# Reading an antibody interface, swap by swap

The target, a DUF2190 family protein from unclassified Ignavibacteria: MSISNKTYQPVQLVTIKANEDLPAFRFVNYSGNLCQTETLALGVTEVDWKDGDYASVVTLGTIIVETDSAIDVGVPVTSSDQGKAMAASGTVPVNGVALDACSGAGFIRIKLVP

The starting antibody Fv: VH: DVQLQESGPGLVKPSQSLSLTCSVTGYSITSGDRWNWIRQFPGNKLEWMGYIYYDGRIGYNPSLKNRVSITRDTSKNQFFLKLNSVTAEDTARYYCTRGYGWDEYWGQGTLVTVSA VL: DIVMTQSQKFMSTSVGDRVSITCKASQNIRNALAWYQQKPGQSPKLLIYSASTRHTGVPDRFTGSGSGTDFTLTINNMKSEDLADYFCQQYAQAPQTFGAGTKLELK

Modelled complex:
């Protein structure tokens, strides 16, 4: 899975203490953990962080997020397990809207929703 | 048009298991979406019970996690609810639903009464 | 679990009235709130999502407002077909939870 040739534009970042290792491009919740399925995210990491770090999390703008399911352009996006992204279905938390498509596991740009 | 139909016994004895089937037509349960069980008690209170996603991923209401299981048979385009150790408080109308974006498709519901 | 409270179980109204149904969340859910309508003998239907966005086909007389913990569904120019049960539902965190419902009745 490659993220080459993808650019994104963070607008706002927030610092939060990591309560576990946080890999790059994953949804992070308001407790400093990776989001679980259908969890509202604080934002997305840009780099790896270790448990106990004061992590920088992108909370507004566009960002790359790792995916674990097929997602079409323009589809609302929610958290999957381990802070990955999947298409939102039904009344579930929406973390962003897809700017790229993917056929499964991969990386897409999303527009974060506030 | 997507249609969901609940089926199963209408009467279940306390301490036994409640088993229901949702039969889906007009859309494959493996093509996408979130497939749910929701029940409505006498007095109208609604409770979400759990889901199975198109890829088989499951999630349960924690208030029911030790009693509930949701499974599917993809060859029959059906998904199932099993609720163990039922009591009269499990008497409700049981709905299966499909979540798709902001659209929700509901079956007509089936009444299950738990009594001796 | 997030508790959703609809403090009025019944509301008496008349055709043409403006009706407001309230819903309170036990914690901040931002705008992750849906309103459902259930007519006798029918399954619930989604009316409003994201606190204020009307679902497709829902008449303008239905408006949703509020954010955080306090939410309101308003029906302007109430019609006889609007006599139903109305439920709020949060989807900010699992498990999704519903209010107990508000039944609209004729005076």

The site consists mostly of loops, including target T37–A41 and S89–P93, with S80 and M86 contributed by strands. Numbering is sequential along each chain, and binder residues are marked VH or VL.

All structures and binding outcomes here come from computation, not measurement. Each mutant is built on and compared with the template, the best design so far.

## 1. VH Y53L

VH Y53, in CDR-H2, hydrogen-bonds to target E38 and rests against E38 and M86. What is leucine likely to do to binding?

Prediction: Likely diminish it. The mutant cannot be placed reliably, perhaps because leucine lacks both the ring and the bonding hydroxyl.

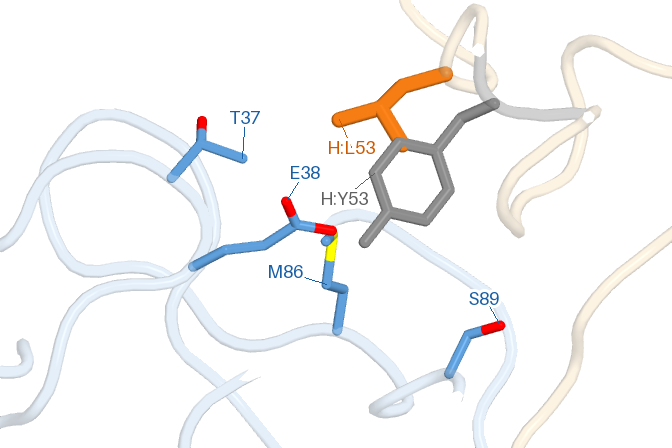
VH Y53L near target E38 and M86, with the old side chain gray, the new orange and the target blue. Throughout, dashed lines are the polar contacts of just the one model drawn; a bond that most other predictions lack is treated as absent in the text.

## 2. VH Y51K and VH G101Y

VH Y51 in CDR-H2 leans on target E38, while VH G101 in CDR-H3 shares a backbone hydrogen bond with target G90. Are these swaps harmful or helpful?

Prediction: Very harmful. No clear binding arrangement emerges. Lost packing or a crowded loop could be responsible.

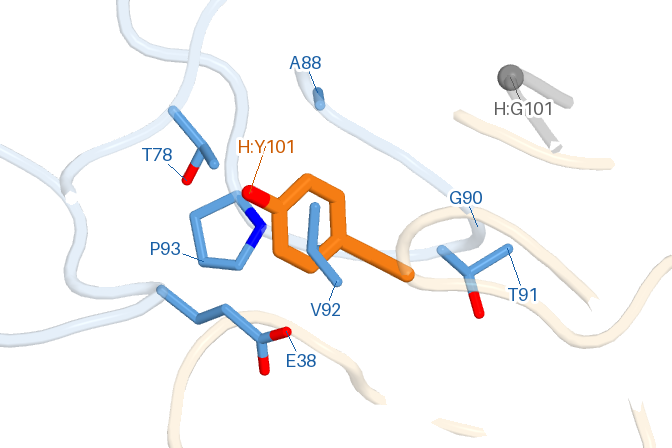
VH G101Y overlaid near target G90 and T91.

## 3. VH W102Y and VL Q96R

VH W102 in CDR-H3 lies against target V94, and VL Q96 in CDR-L3 hydrogen-bonds to target T91's backbone. Could this pair tighten the hold?

Prediction: No, a much looser hold, with uncertain placement. Arginine may be too long for glutamine's bond, though neither swap is tested alone.

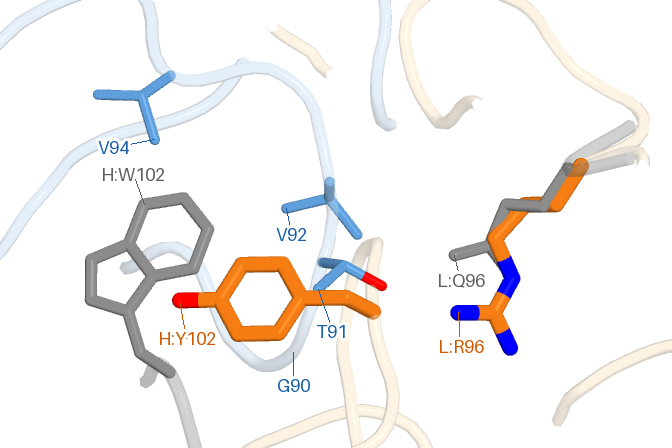
VH W102Y and VL Q96R overlaid near target T91 and V94.

## 4. VH R34P and VH G101W

VH R34, in CDR-H1, forms a salt bridge with target E38 and contacts V92. VH G101 bonds to target G90. What are these swaps likely to do?

Prediction: Likely diminish binding sharply. The new contacts are unresolved, but proline cannot keep the salt bridge, and tryptophan may crowd the loop.

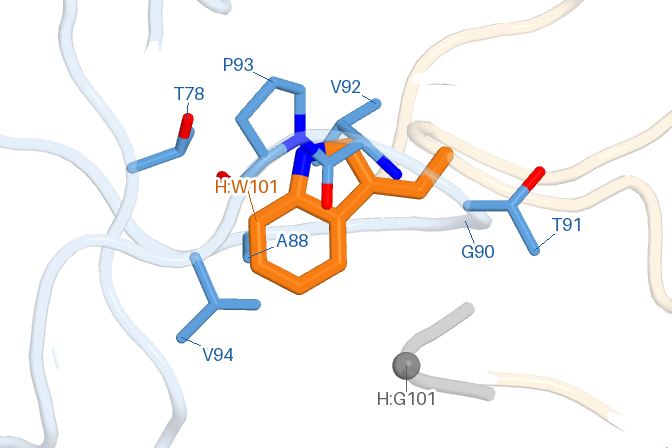
VH G101W overlaid near target G90 and T91.

## 5. VH G99D

VH G99, in CDR-H3, only grazes target S89 and G90. Is aspartate harmful or helpful to the complex?

Prediction: Neither; roughly neutral. It gains a backbone hydrogen bond to target S89 and packs against G90, but the cost of partly burying a charge may cancel this. The template keeps glycine.

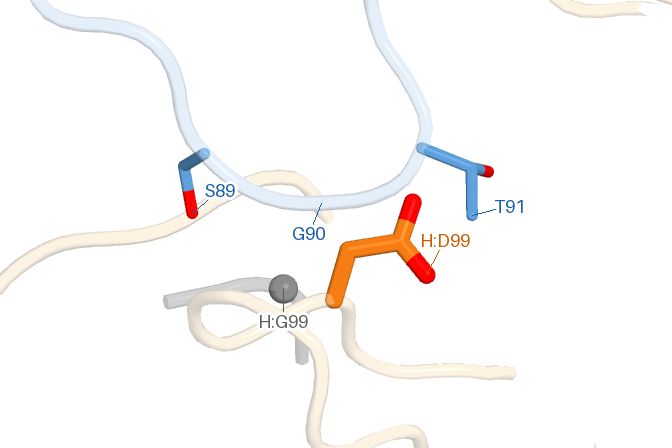
VH G99D beside target S89 and G90.

## 6. VH R34L and VL Y91D

VH R34 pairs with target E38, and VL Y91 in CDR-L3 covers target T91 and V92. Could these replacements grip more tightly?

Prediction: No, far more loosely, with no dependable fit. Removing a positive charge and adding a negative one probably suits the acidic target E38 poorly.

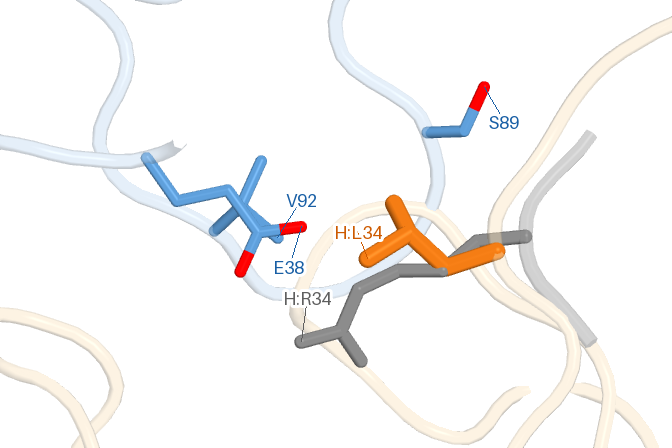
VH R34L overlaid near target E38 and V92.

## 7. VH Y54P and VL Y91R

VH Y54 in CDR-H2 brushes target S69, while VL Y91 sits against target T91 and V92. How is binding likely to respond?

Prediction: Likely with a steep fall. The geometry is unclear. Proline may distort CDR-H2, and arginine may substitute poorly for the aromatic ring.

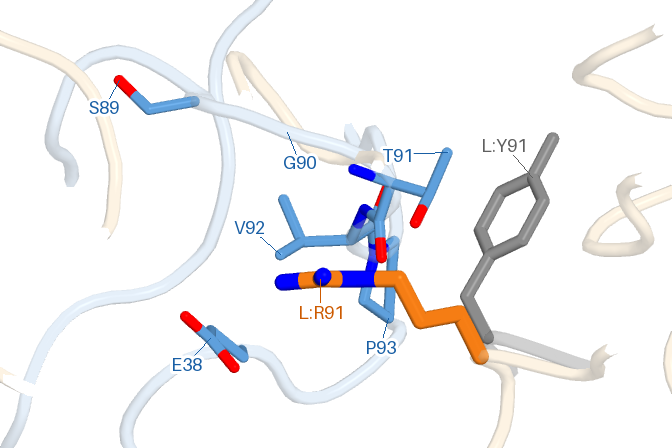
VL Y91R overlaid near target T91 and V92.

## 8. VH Y54R and VL R30N

VH Y54 scarcely reaches target S69, whereas VL R30 in CDR-L1 hydrogen-bonds to target Y30. Is changing both harmful or helpful?

Prediction: Strongly harmful. No convincing complex results. Asparagine may be too short to reach target Y30, though either swap could be at fault.

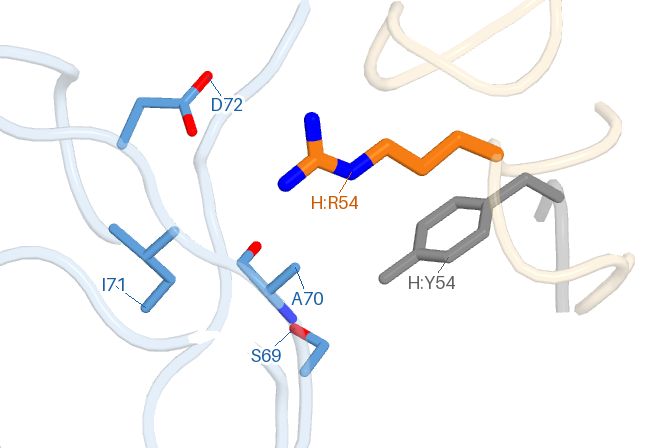
VH Y54R near target S69 and A70.

## 9. VH D33Q

VH D33, in CDR-H1, makes only glancing contact with target S89. Could glutamine give a tighter hold?

Prediction: No, a much looser one, without a trustworthy orientation. The contacts do not explain this. Aspartate might help shape the loop carrying VH R34.

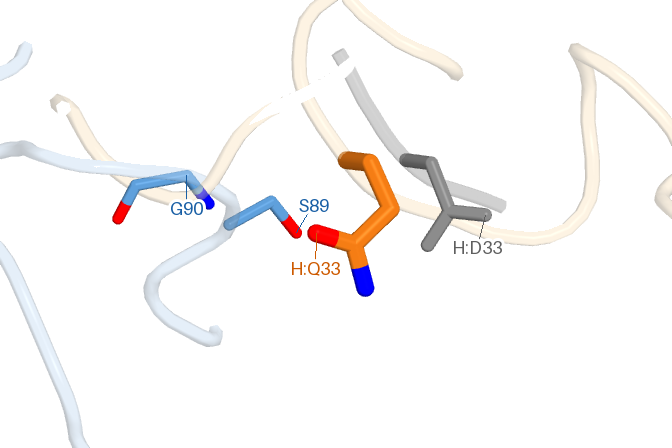
VH D33Q overlaid near target S89 and G90.

## 10. VH G101K and VH W102Y

VH G101 bonds to target G90's backbone, and VH W102 rests on target V94. What is this pair likely to do to binding?

Prediction: Likely enhance it, so this mutant becomes the template. Both new residues only skim target G90 and T91. However, VH G99 and VH Y100 gain backbone hydrogen bonds with target G90, and VH D103 gains one to T91, while VL Q89 loses its bond to T91. The benefit probably comes from CDR-H3 settling differently, and neither swap can claim it alone.

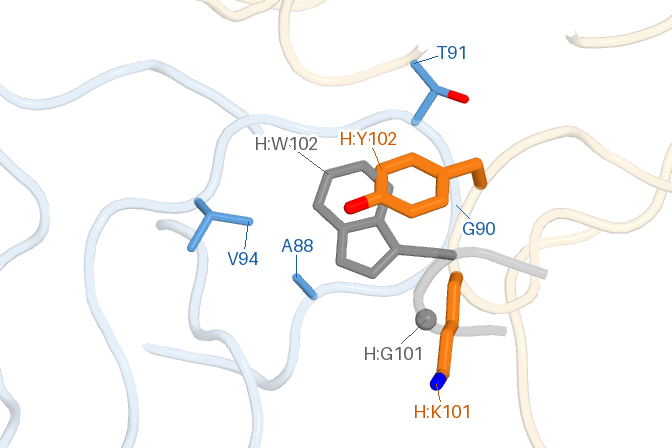
VH G101K and VH W102Y near target G90, T91 and V94.

## 11. VL A92L

VL A92, in CDR-L3, nestles against target L40, their backbones hydrogen-bonded. Is leucine harmful or helpful here?

Prediction: Very harmful. The binder's position becomes doubtful. A larger side chain plausibly pushes the two backbones apart.

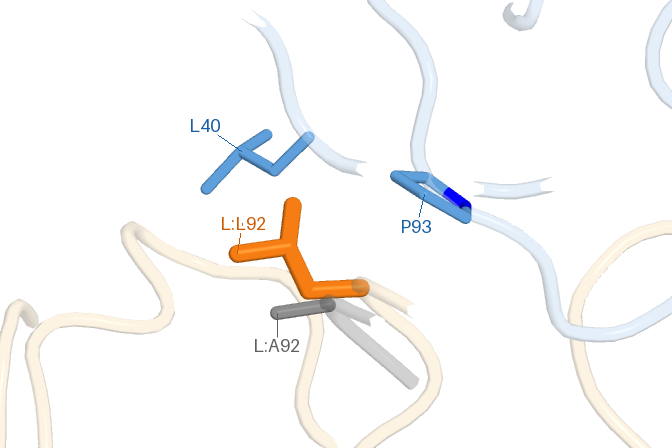
VL A92L overlaid near target L40 and P93.

## 12. VH Y53V

VH Y53 still bonds to target E38 and lies against M86. Could valine tighten the hold?

Prediction: No, it loosens greatly, leaving no reliable placement. Like leucine, valine lacks the ring and hydroxyl, suggesting that hydrophobicity alone is insufficient.

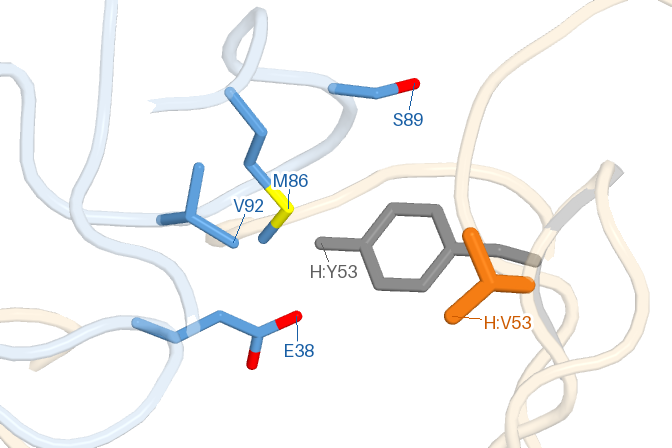
VH Y53V overlaid near target E38 and M86.

## 13. VH R34L and VH Y53I

Target E38 receives a salt bridge from VH R34 and a hydrogen bond from VH Y53. What are two aliphatic replacements likely to do?

Prediction: Likely diminish binding severely. The arrangement is uncertain, but neither can supply those polar bonds, probably leaving the carboxylate unsatisfied.

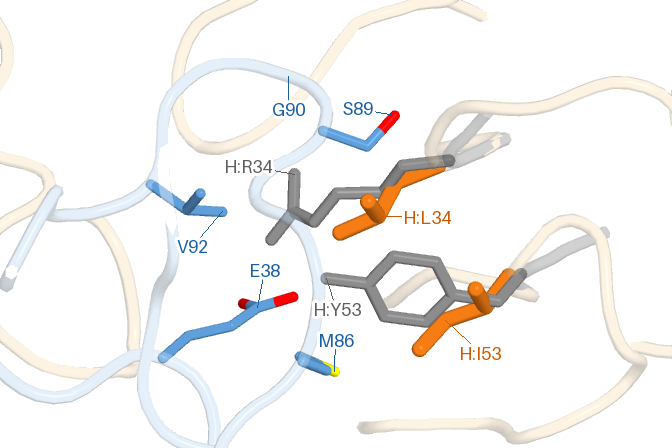
VH R34L and VH Y53I overlaid near target E38 and M86.

## 14. VL A94P

VL A94, in CDR-L3, lightly touches target E38. Is proline harmful or helpful to the complex?

Prediction: Helpful, and it joins the template. Proline only brushes target T37, E38 and T39, so contacts explain little. It may stiffen the loop in a suitable shape.

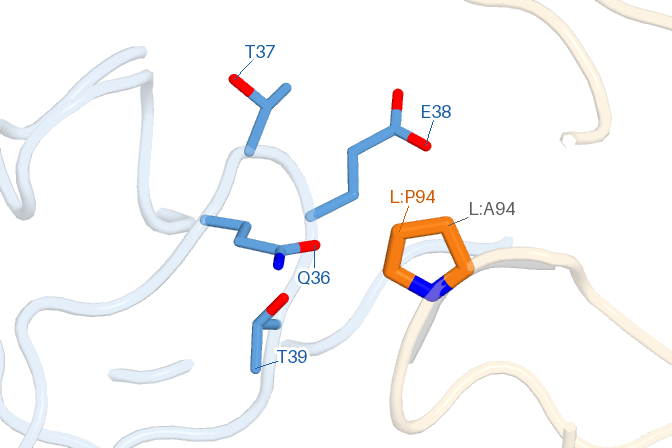
VL A94P beside target T37, E38 and T39.

## 15. VH R34L and VH Y51L

VH R34 pairs with target E38 and contacts S89 and V92, while VH Y51 flanks E38. Could two leucines hold more tightly?

Prediction: No, far less tightly, and the fit is unresolved. Losing the salt bridge is again a plausible cause, although an aromatic contact goes too.

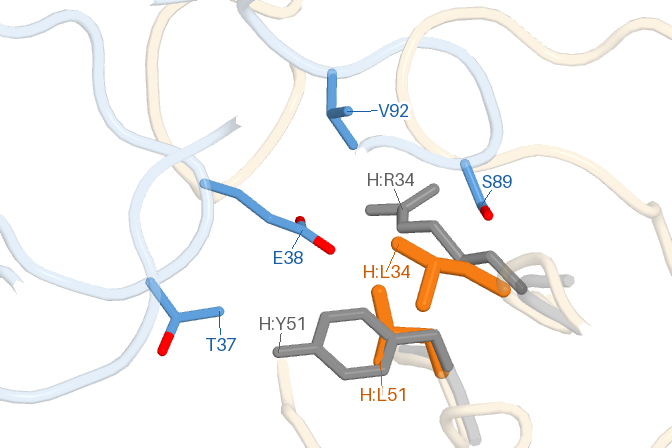
VH R34L and VH Y51L overlaid near target E38 and V92.

## 16. VH Y100S and VL I29V

VH Y100 in CDR-H3 bonds backbone to backbone with target G90, and VL I29 in CDR-L1 grazes target L40. What is shrinking both likely to do?

Prediction: Likely diminish binding greatly. The binder shifts. Valine still grazes target L40, but serine makes no stable contact. VH G99 and VH D103 lose backbone bonds to target G90 and T91, and VH R34 no longer packs against target S89. The tyrosine may brace CDR-H3, though its effect is not isolated.

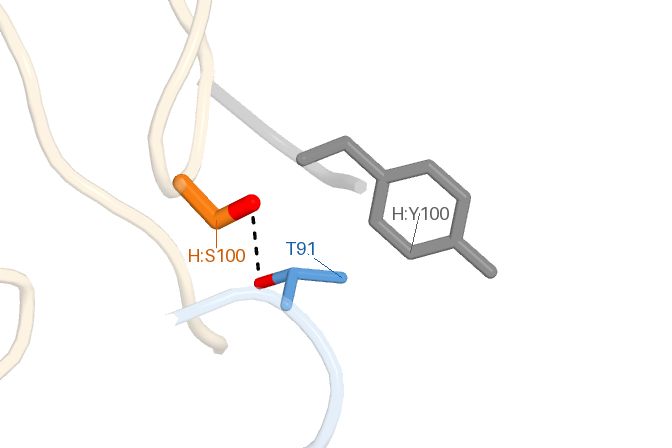
VH Y100S near target T91, with the old binder overlaid on the new pose.

## 17. VH Y53L and VL R30M

VH Y53 engages target E38 and M86, while VL R30 bonds to target Y30 and leans on L40. Are these swaps harmful or helpful?

Prediction: Very harmful. No dependable geometry emerges, possibly because hydrogen bonds disappear from two parts of the site.

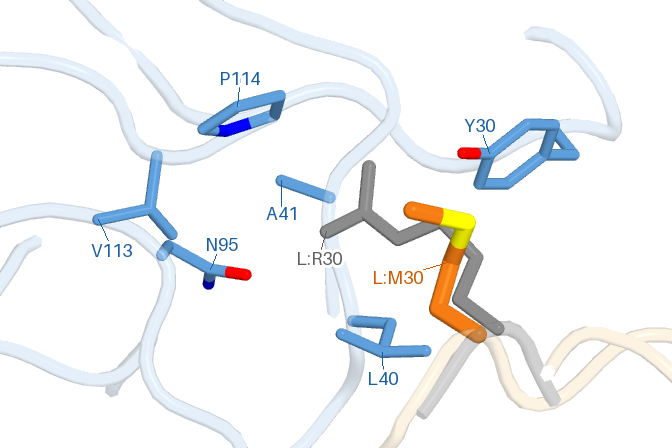
VL R30M overlaid near target Y30 and L40.

## 18. VH Y53N and VH Y100N

VH Y53 bonds to target E38, and VH Y100's backbone bonds to target G90. Could two asparagines give a tighter hold?

Prediction: No, a much looser hold, with unclear contacts. Asparagine is polar but probably lacks the reach and packing surface needed.

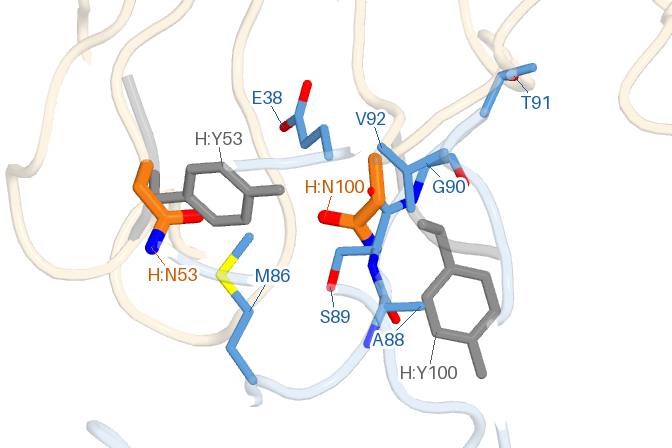
VH Y53N and VH Y100N overlaid near target E38, M86 and G90.

## What this target wants

The best design carries VH G101K, VH W102Y and VL A94P. It is predicted to bind far better than the start, with moderate confidence in its interface.

Its sequence: VH: DVQLQESGPGLVKPSQSLSLTCSVTGYSITSGDRWNWIRQFPGNKLEWMGYIYYDGRIGYNPSLKNRVSITRDTSKNQFFLKLNSVTAEDTARYYCTRGYKYDEYWGQGTLVTVSA VL: DIVMTQSQKFMSTSVGDRVSITCKASQNIRNALAWYQQKPGQSPKLLIYSASTRHTGVPDRFTGSGSGTDFTLTINNMKSEDLADYFCQQYAQPPQTFGAGTKLELK

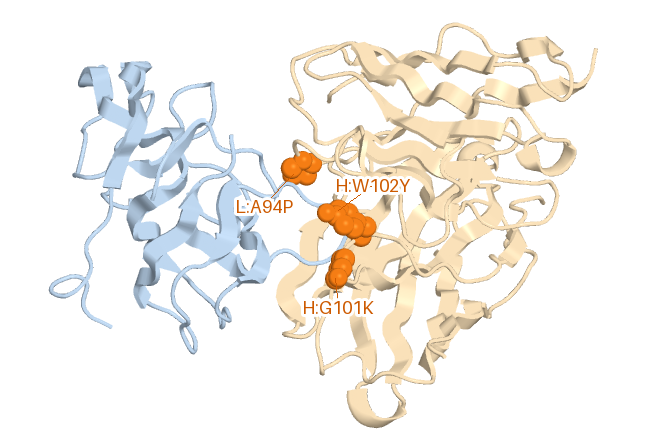
The final complex, with the target pale blue, the binder pale orange and the changed side chains as orange spheres.

The predictions favor surrounding target E38 with a positive charge at VH R34, a hydrogen-bonding aromatic at VH Y53 and a ring at VH Y51. They also favor a CDR-H3 shaped so that VH G99, VH Y100 and VH D103 bond to target G90 and T91, supported by aromatic VL Y91 and polar VL Q96.

Small VL A92 fits against target L40, and proline suits nearby VL position 94. Long, polar VL R30 reaches target Y30, while VH R57, never varied, bonds to target D68 and S80.

The predictions disfavor aliphatic replacements for VH Y53, bulk at VL A92 and glutamine at VH D33. Every mutant losing VH R34 or VH Y100 also fares poorly, although each carries a second swap. Overall, they favor preserving the polar anchors while adjusting the loops around them.